# Side-chain swaps in an antibody Fv against a Tol-Pal-associated thioesterase

The target, a Tol-Pal system-associated acyl-CoA thioesterase from Pseudomonadota: MATVSLLQAQFSWPIRVYYEDTDSGGVVYHSNYLNFMERARTEWLRSLGYEQTLLKDQLGVLFVVHDLSITYQRPAKFNDELNVECRLNKIGRSSLQFEQVIKRGTETLSKALVGVVCIDAEQFKPVSIPAQMKAKMEKL

The starting antibody Fv: VH: EVQLVESGGGLVQPGGSLRLSCAASGFTISDYYMHWVRQAPGKGLEWVAYIRPDGGSTSYADSVKGRFTISADTSKNTAYLQMNSLRAEDTAVYYCARGKSRLISAMAYWGQGTLVTVSS VL: DIQMTQSPSSLSASVGDRVTITCRASQSILDDLAWYQQKPGKAPKLLIYSADDLQSGVPSRFSGSRSGTDFTLTISSLQPEDFATYYCQQDYFFPYPSTFGQGTKVEIK

Modelled complex:
Amino acid sequence: MATVSLLQAQFSWPIRVYYEDTDSGGVVYHSNYLNFMERARTEWLRSLGYEQTLLKDQLGVLFVVHDLSITYQRPAKFNDELNVECRLNKIGRSSLQFEQVIKRGTETLSKALVGVVCIDAEQFKPVSIPAQMKAKMEKL
Amino acid sequence: EVQLVESGGGLVQPGGSLRLSCAASGFTISDYYMHWVRQAPGKGLEWVAYIRPDGGSTSYADSVKGRFTISADTSKNTAYLQMNSLRAEDTAVYYCARGKSRLISAMAYWGQGTLVTVSS
Amino acid sequence: DIQMTQSPSSLSASVGDRVTITCRASQSILDDLAWYQQKPGKAPKLLIYSADDLQSGVPSRFSGSRSGTDFTLTISSLQPEDFATYYCQQDYFFPYPSTFGQGTKVEIK
């Protein structure tokens, strides 16, 4: 999947739960839901043609999480097959808002709203999302 | 041509209910943020609610949360504001507005407004 | 909630004047701020979105800027049709409700 399509608003990334993801109660530790969501956002961006290391090297920018709101509805367990859905809800000058849902089949396990900010890689201050990237995202 | 036409305003007693409609033409309502904004006589603008594109989540001002419900019916290309437990301070002109694009919620298109009066 | 403090509440100006209106956000909202113009008896009209992006069809005498949590709308040379009330609006990050500033009435001197 090398090129972003009009379907990026419904991007999905598969995750298998391993023992390393679970706590002593046999369920996924709450912070690992965030890691699964970050993987999905990373792969969403890759599907647009943007490797994050190349963003830094070629465009001088990074994306960092600025705000997060998450709800845990049902536990994910060892050996579950999950789908981490990613939808871009809003684009600002320097920010993106994602809506993400973690599902097991048709069952929703967790929902989040995730705000990320485009920052200058050297000064660590907010900067505009590069125009070419923004144009691709607006076509979704 | 993008058009938004509000209807359903009128006089209602405190504690009553009213449903506002925002009929949209020239675009598909589920592709954009849809907003309700109100303005009491002689006062400033107050944002009331929005519904995100693609039947997404809703957001409400604290002053109306629990009493008002925004919704959209794609088959009728119409947004609604269901207003329950109305109070005198809900008296205002209610505007429907559409976001600039699917990802930009700034209100680029507005209806003419419909007056809601809550009075005994 | 995110409060938008708009100033001044009113101002008097002459045609040709440079007019500056400010909004301050109670917390960071990045560039998620819009400016609207409203004339009596009319719906608001979008002027600026994303703090400094000019809406299509809006004259270039209107501009927006940001410094931290302070946002400015500037009218470089006031025209007769610019006498109106101006509002800022933040629409930062869900779950925060969107909010307007209190408004600034620009009146003929």

The site ran along target strand residues 66–69, 87–91 and 95–99, taking in the Gly92–Ser94 loop, residues 113–117 and the C-terminal end. Binder residues are marked HC (heavy chain) or LC (light chain) and numbered sequentially along each chain; unmarked residues belong to the target. All structures were computed, and every effect comes from a predicted rating of the interface, not a measurement.

1. The first trial combined HC Leu103Met with LC Leu30Phe/Ser50Ile. HC Leu103 lay against Leu88, Lys90 and Ile91, sharing a backbone hydrogen bond with Ile91; LC Leu30 grazed Ser94, Ser95 and Val117, and LC Ser50 grazed Arg93. Predicted binding was essentially unchanged, and the starting design remained the current lead. The Fv docked differently, with LC Phe30 across Asp67–Ser69 and Leu113–Gly115 and the Ile91 bond gone, so gains and losses may have cancelled.

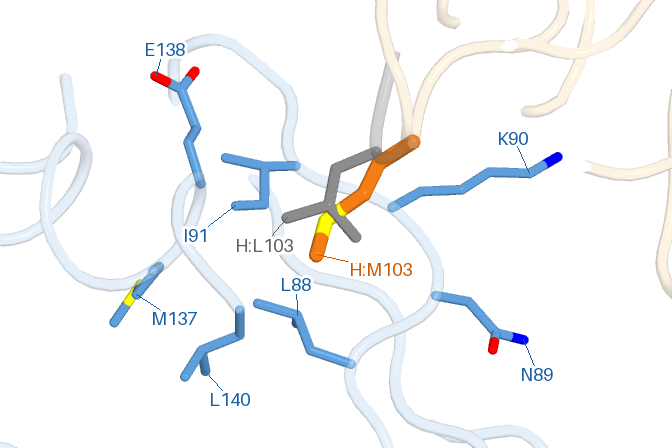
HC Leu103Met near Leu88, Lys90 and Ile91, with the old side chain gray, the new one orange and target residues blue. In every panel, a dashed line is a polar contact in that particular model; only those that persist from model to model count as bonds in the text.

2. Next came HC Arg102Asp/Leu103Ser with LC Tyr92Phe. HC Arg102 hydrogen-bonded to the Leu140 backbone, HC Leu103 covered Leu88 and Ile91, and LC Tyr92 bonded to His66, Asp67 and, through its backbone, Lys90. The modelled interface deteriorated sharply, leaving no reliable pose. Charge reversal, lost hydrophobic bulk and the missing hydroxyl could each have contributed.

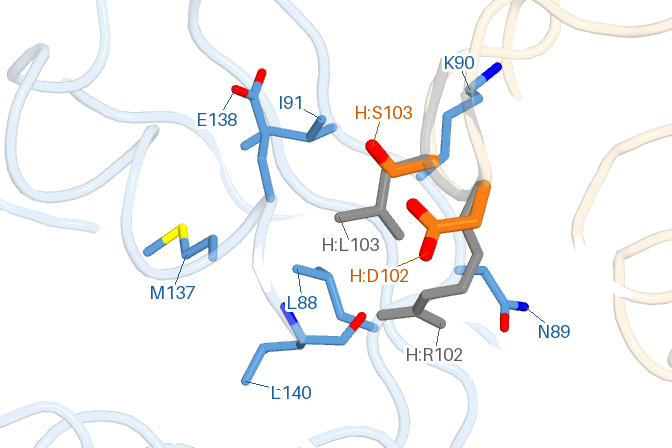
HC Leu103Ser/Arg102Asp, overlaid on the earlier design's pose, near Leu88, Ile91 and Leu140.

3. LC Asp31Arg/Asp52Glu/Tyr92Arg changed an aspartate resting on Arg93, another just reaching it, and the tyrosine bonded to His66 and Asp67. The set was predicted to be very harmful, and the Fv could not be placed with confidence. Added arginines near Lys90 and Arg93 may have been repelled.

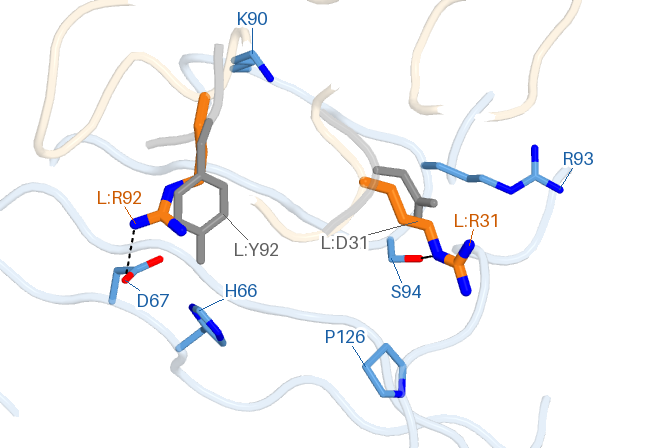
LC Tyr92Arg/Asp31Arg near His66, Asp67, Lys90 and Arg93.

4. HC Gly56Asp/Ile104Val was paired with LC Tyr92Ala. HC Gly56 skimmed Arg87, HC Ile104 skimmed Ile91 and Glu138, and LC Tyr92 held its hydrogen bonds. Predicted binding was greatly reduced, again without a trustworthy pose. Alanine cannot make the tyrosine's side-chain bonds, but its share of the loss was not isolated.

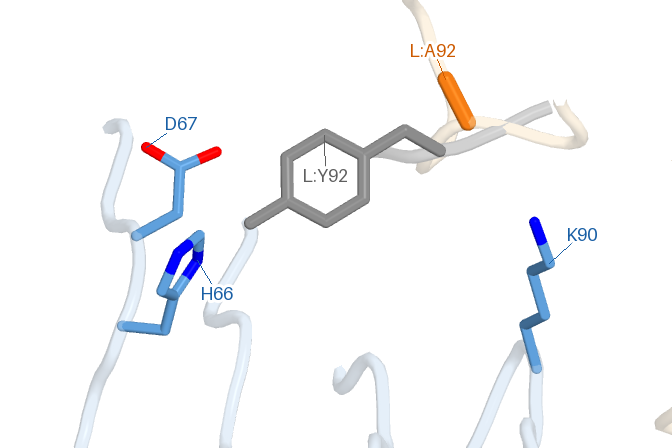
LC Tyr92Ala near His66, Asp67 and Lys90.

5. This trial joined HC Asp54Ser to LC Asp31Gly/Phe93Ile. HC Asp54 had no stable partner, LC Asp31 leaned on Arg93, and LC Phe93 covered Asp67, Gln97, Leu113 and Gly115. The modelled interface improved, making this the current lead. HC Ser54 hydrogen-bonded to Arg87, while LC Ile93 met Ser95 and Gly115 and bonded to Gln97 through its backbone. LC Asp32 reached the Arg93 backbone, and LC Tyr92 released His66 and Asp67. Smaller side chains perhaps let the loops settle differently.

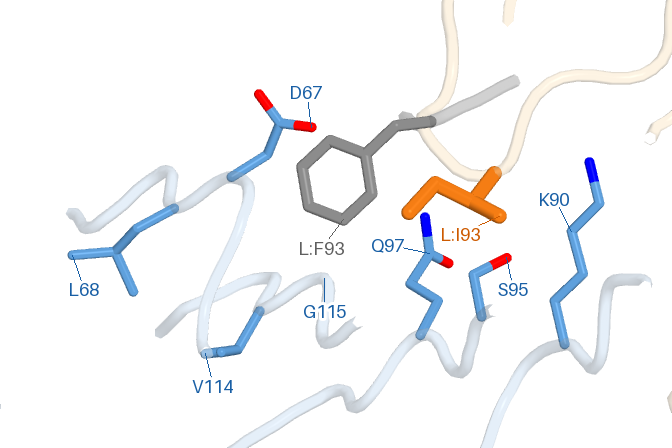
LC Phe93Ile near Asp67, Ser95, Gln97 and Gly115.

6. In LC Ala51Gln/Asp52Val/Pro95Leu, the alanine had brushed Arg93, the aspartate had formed a salt bridge with it, and the proline had brushed Gln97 and Leu113. Predicted binding was reduced. LC Gln51 now lay against Arg93 and LC Leu95 against Asp67, but the salt bridge went, as did backbone bonds from LC Ser50 to Arg93 and LC Asp91 to Lys90. Those losses probably outweighed the new packing.

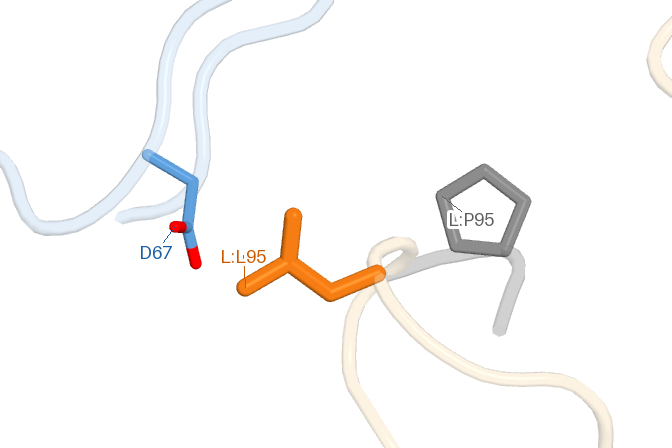
LC Pro95Leu beside Asp67, with the old binder overlaid on the new pose.

7. HC Gly55Tyr accompanied LC Leu30Val/Tyr92Glu. HC Gly55 lightly touched Arg87 and Glu99, LC Leu30 sat on Val117 and Pro126, and LC Tyr92 retained its backbone bond to Lys90. The combination was predicted to be strongly harmful. HC Tyr55 met Glu99 and LC Val30 gained backbone bonds to Ser94 and Ser95, but LC Glu92 hardly reached Lys90, and LC Asp32 and LC Ser50 lost their bonds to Arg93. A disturbed hold on that loop may explain it.

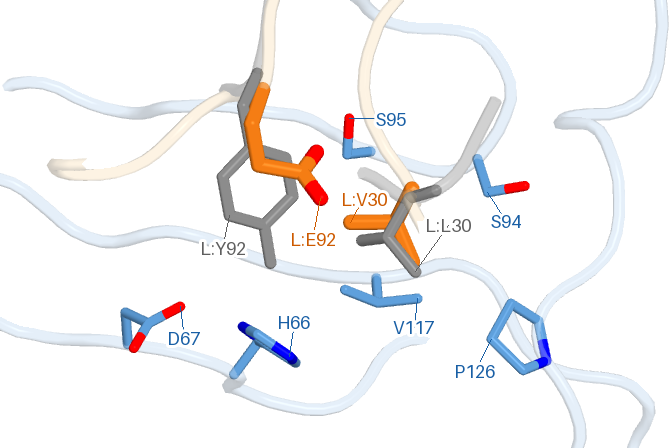
LC Leu30Val/Tyr92Glu near His66, Ser94, Ser95, Val117 and Pro126.

8. HC Arg102Ile with LC Leu30Gly/Asp53Tyr replaced the arginine bonded to Leu140, the leucine on Val117 and Pro126, and an aspartate without a steady partner. The modelled interface deteriorated severely, and no dependable pose emerged. Removing a polar anchor and a hydrophobic one together was plausibly too much.

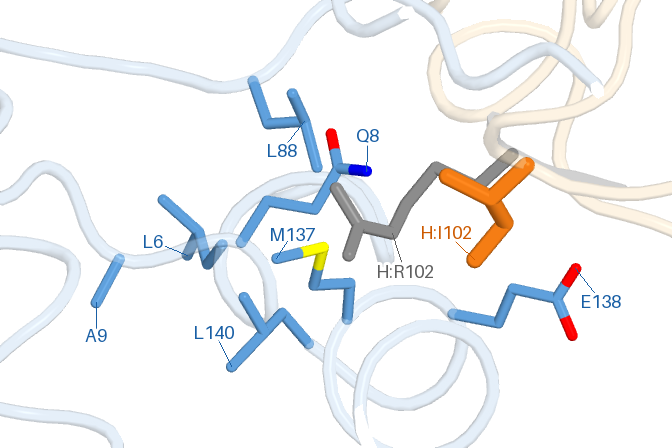
HC Arg102Ile near Met137, Glu138 and Leu140.

9. The swaps were HC Ser54Tyr/Ile104His and LC Phe94Glu. HC Ser54 bonded to Arg87, HC Ile104 grazed Ile91 and Glu138, and LC Phe94 rested on Asp67 and Gly115. Predicted binding was much reduced. HC His104 gained a bond to Glu138, but HC Tyr54 met Gln8 instead of Arg87, and HC Arg52 lost its bond to Asn89. LC Glu94 lay on Leu113, probably a poor neighbour for a carboxylate.

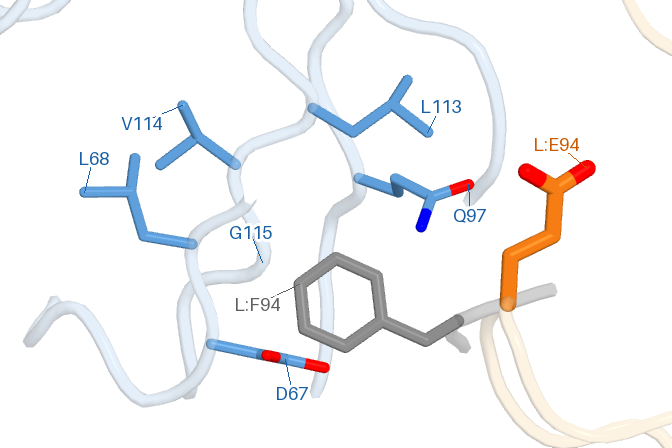
LC Phe94Glu near Asp67, Leu113 and Gly115.

10. LC Asp91Asn/Tyr92Thr/Pro95Leu altered the two residues whose backbones bonded to Lys90, the aspartate also forming a salt bridge, and the proline near Gln97 and Leu113. This was predicted to be very harmful, with the docking left uncertain. Neutralising the aspartate and replacing the rigid proline may have undermined this loop.

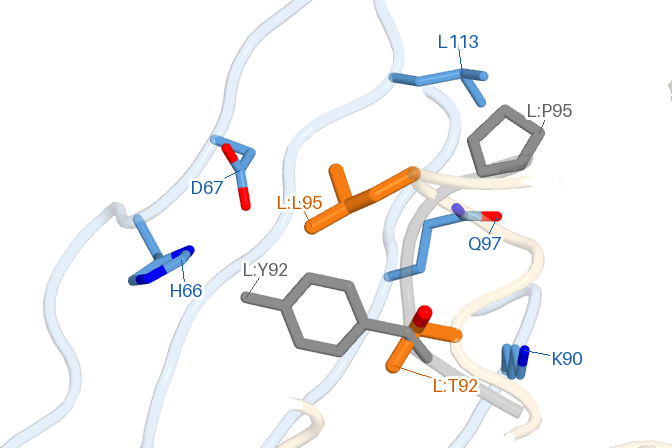
LC Pro95Leu/Tyr92Thr, overlaid on the earlier design's pose, near Asp67, Lys90, Gln97 and Leu113.

11. LC Tyr92Glu was tried alone, at the residue whose backbone bonded to Lys90. Predicted binding improved, and the variant became the current lead. The glutamate only grazed Lys90, while LC Asp32 settled against Gly92. Negative charge may suit this basic neighbourhood, though the contacts offer little explanation. Trial 7's loss therefore seems due to its other swaps or their combination with this one.

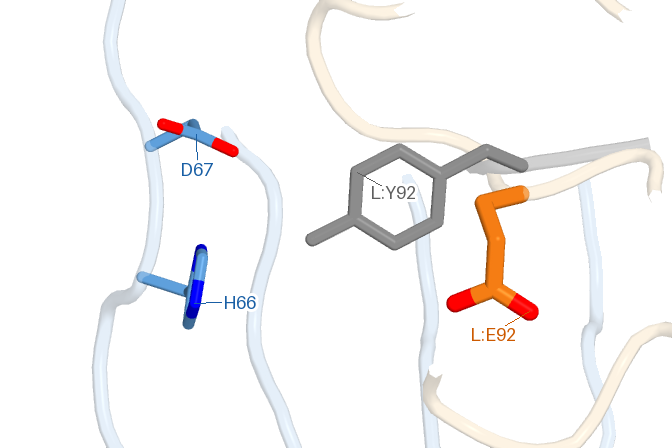
LC Tyr92Glu near His66 and Asp67.

12. HC Ser54Asp restored the original residue where serine bonded to Arg87. The modelled interface deteriorated. Although the aspartate formed a salt bridge with Arg87 and touched Leu7, HC Arg102 lost its bond to Leu140, suggesting that the local gain came at a cost elsewhere.

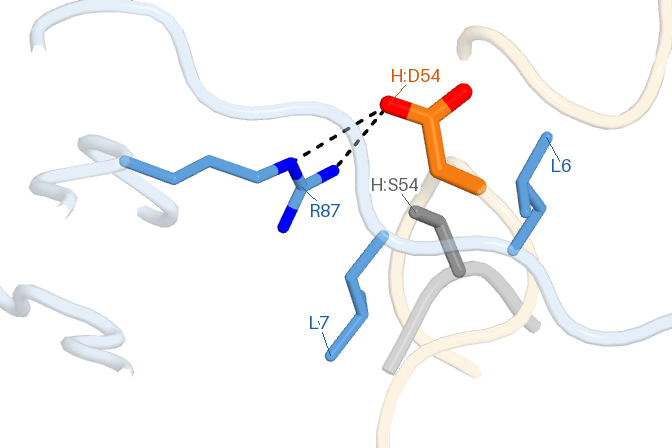
HC Ser54Asp near Leu6, Leu7 and Arg87.

13. HC Arg52Ser/Ile104Leu was combined with LC Ile93Val. HC Arg52 lay against Asn89 and bonded to it, despite the like charge of nearby Arg87. HC Ile104 skimmed Ile91 and Glu138, and LC Ile93 contacted Lys90 and Ser95–Gln97. The set was predicted to be harmful. HC Leu104 and LC Val93 kept broadly similar contacts, but HC Ser52 had no steady partner and HC Ser54 released Arg87. Losing the arginine's reach was the likeliest cause.

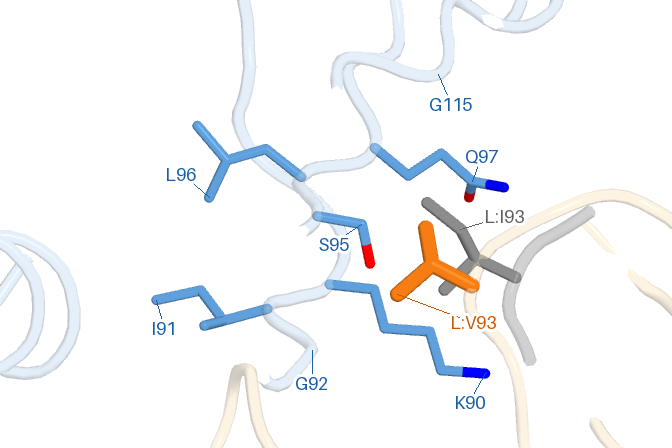
LC Ile93Val near Lys90, Ser95, Leu96 and Gln97.

14. LC Gly31Asp returned the starting residue to a position where glycine just brushed Arg93. Predicted binding was reduced. The aspartate leaned on Arg93 and LC Asp53 gained a salt bridge there, but contacts from LC Asp32 to Gly92, HC Tyr33 to Lys90 and HC Arg102 to Leu140 disappeared. Glycine probably allowed a better overall seating.

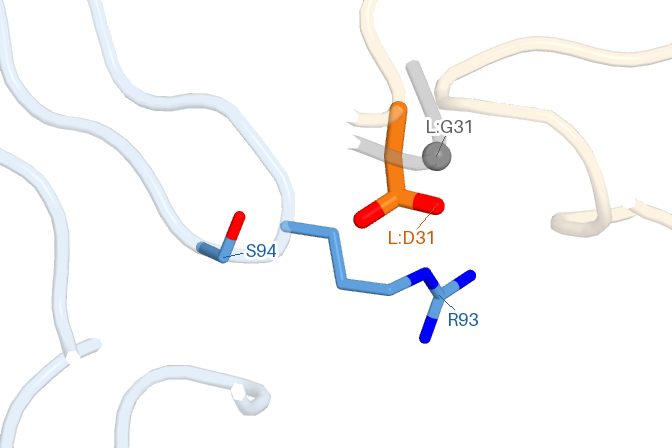
LC Gly31Asp near Arg93 and Ser94.

15. HC Asp31Leu/Ile104Leu came with LC Leu30Met. HC Asp31 formed a salt bridge with Arg87, HC Ile104 grazed Ile91 and Glu138, and LC Leu30 covered Val117 and Pro126. The modelled interface deteriorated markedly. LC Met30 added His66 and backbone bonds to Ser94 and Ser95, and HC Leu104 changed little. However, HC Leu31 met Leu6 instead of Arg87, and HC Arg52 left Asn89, so the damage probably lay on the heavy-chain side.

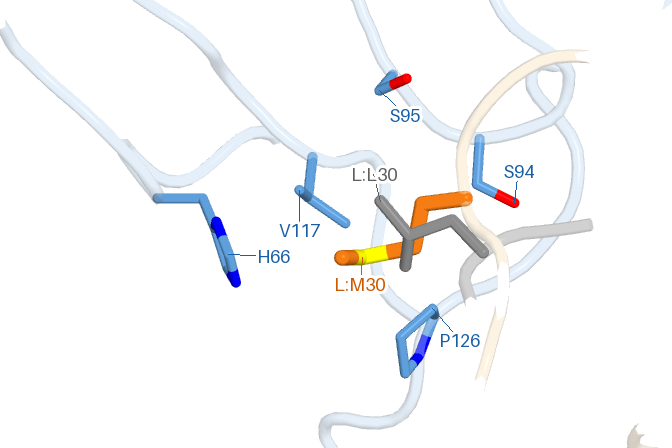
LC Leu30Met near His66, Ser94, Ser95, Val117 and Pro126.

16. HC Leu103Val shortened the side chain lying along Leu88–Ile91. It was predicted to be harmless, and the current lead stood. Valine kept those contacts and the Ile91 backbone bond while adding Glu138, suggesting some latitude in hydrophobic shape.

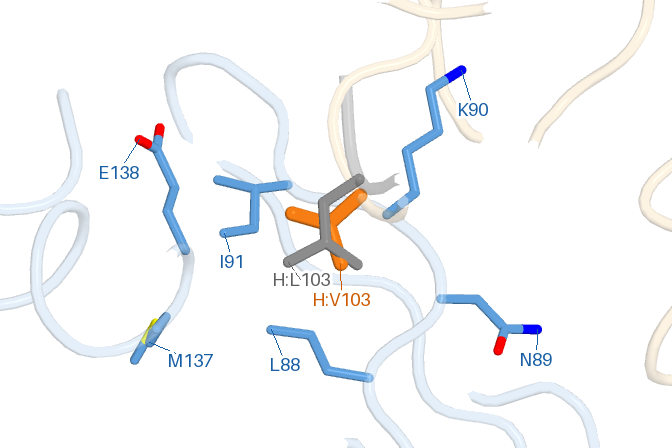
HC Leu103Val near Leu88, Lys90, Ile91 and Glu138.

17. HC Leu103Phe was joined by LC Asp52Trp/Ile93Phe. HC Leu103 lay along Leu88–Ile91, LC Asp52 formed a salt bridge with Arg93, and LC Ile93 contacted Lys90 and Ser95–Gln97. Predicted binding improved, and this became the current lead. HC Phe103 spanned Leu88, Ile91, Glu138 and Leu140, keeping the backbone bond. LC Trp52 lay against Arg93, possibly a cation–π contact, while LC Phe93 only brushed Lys90. LC Asp32 replaced LC Asp91 as the salt-bridge partner of Lys90. The added aromatic packing may have helped, but no swap was isolated.

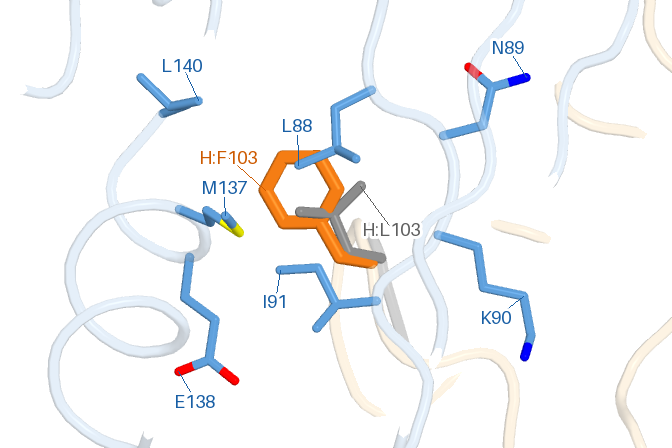
HC Leu103Phe near Leu88, Ile91, Glu138 and Leu140.

The best design overall was that of trial 17: VH: EVQLVESGGGLVQPGGSLRLSCAASGFTISDYYMHWVRQAPGKGLEWVAYIRPSGGSTSYADSVKGRFTISADTSKNTAYLQMNSLRAEDTAVYYCARGKSRFISAMAYWGQGTLVTVSS VL: DIQMTQSPSSLSASVGDRVTITCRASQSILGDLAWYQQKPGKAPKLLIYSAWDLQSGVPSRFSGSRSGTDFTLTISSLQPEDFATYYCQQDEFFPYPSTFGQGTKVEIK

It carried HC Asp54Ser/Leu103Phe and LC Asp31Gly/Asp52Trp/Tyr92Glu, with LC Phe93 restored. Its interface was modelled confidently, and predicted binding was greatly improved over the start.

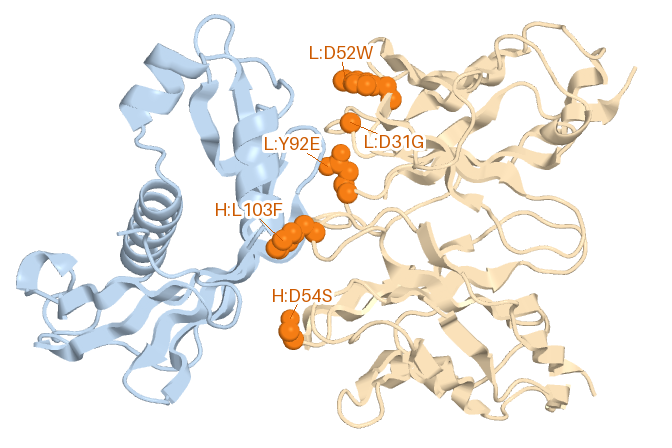
The whole final complex, target pale blue and binder pale orange, with side chains that differ from the start as orange spheres.

The predictions favor a binder that grips Arg87–Arg93 with both chains. On the heavy chain, that means a hydrophobic side chain at HC 103 over Leu88 and Ile91, an acid at HC 31 for Arg87, HC Tyr33 and HC Arg52 for Asn89, and HC Arg102 for the Leu140 backbone. On the light chain, they favor acids at LC 32, 53, 91 and 92 around Lys90 and Arg93, with tryptophan or aspartate at LC 52. LC Leu30 and LC Phe94 supply hydrophobic cover for Val117, Pro126 and Leu113, although many of these preferences rest on retained contacts or combined swaps.

Single swaps support glutamate over tyrosine at LC 92, serine over aspartate at HC 54, and glycine over aspartate at LC 31, so acids did not help everywhere. The predictions also argue, less directly, against adding positive charge near Lys90 and Arg93, putting a charge at LC 94, or gaining a local contact at the expense of the bonds to Asn89, Arg93 and Leu140.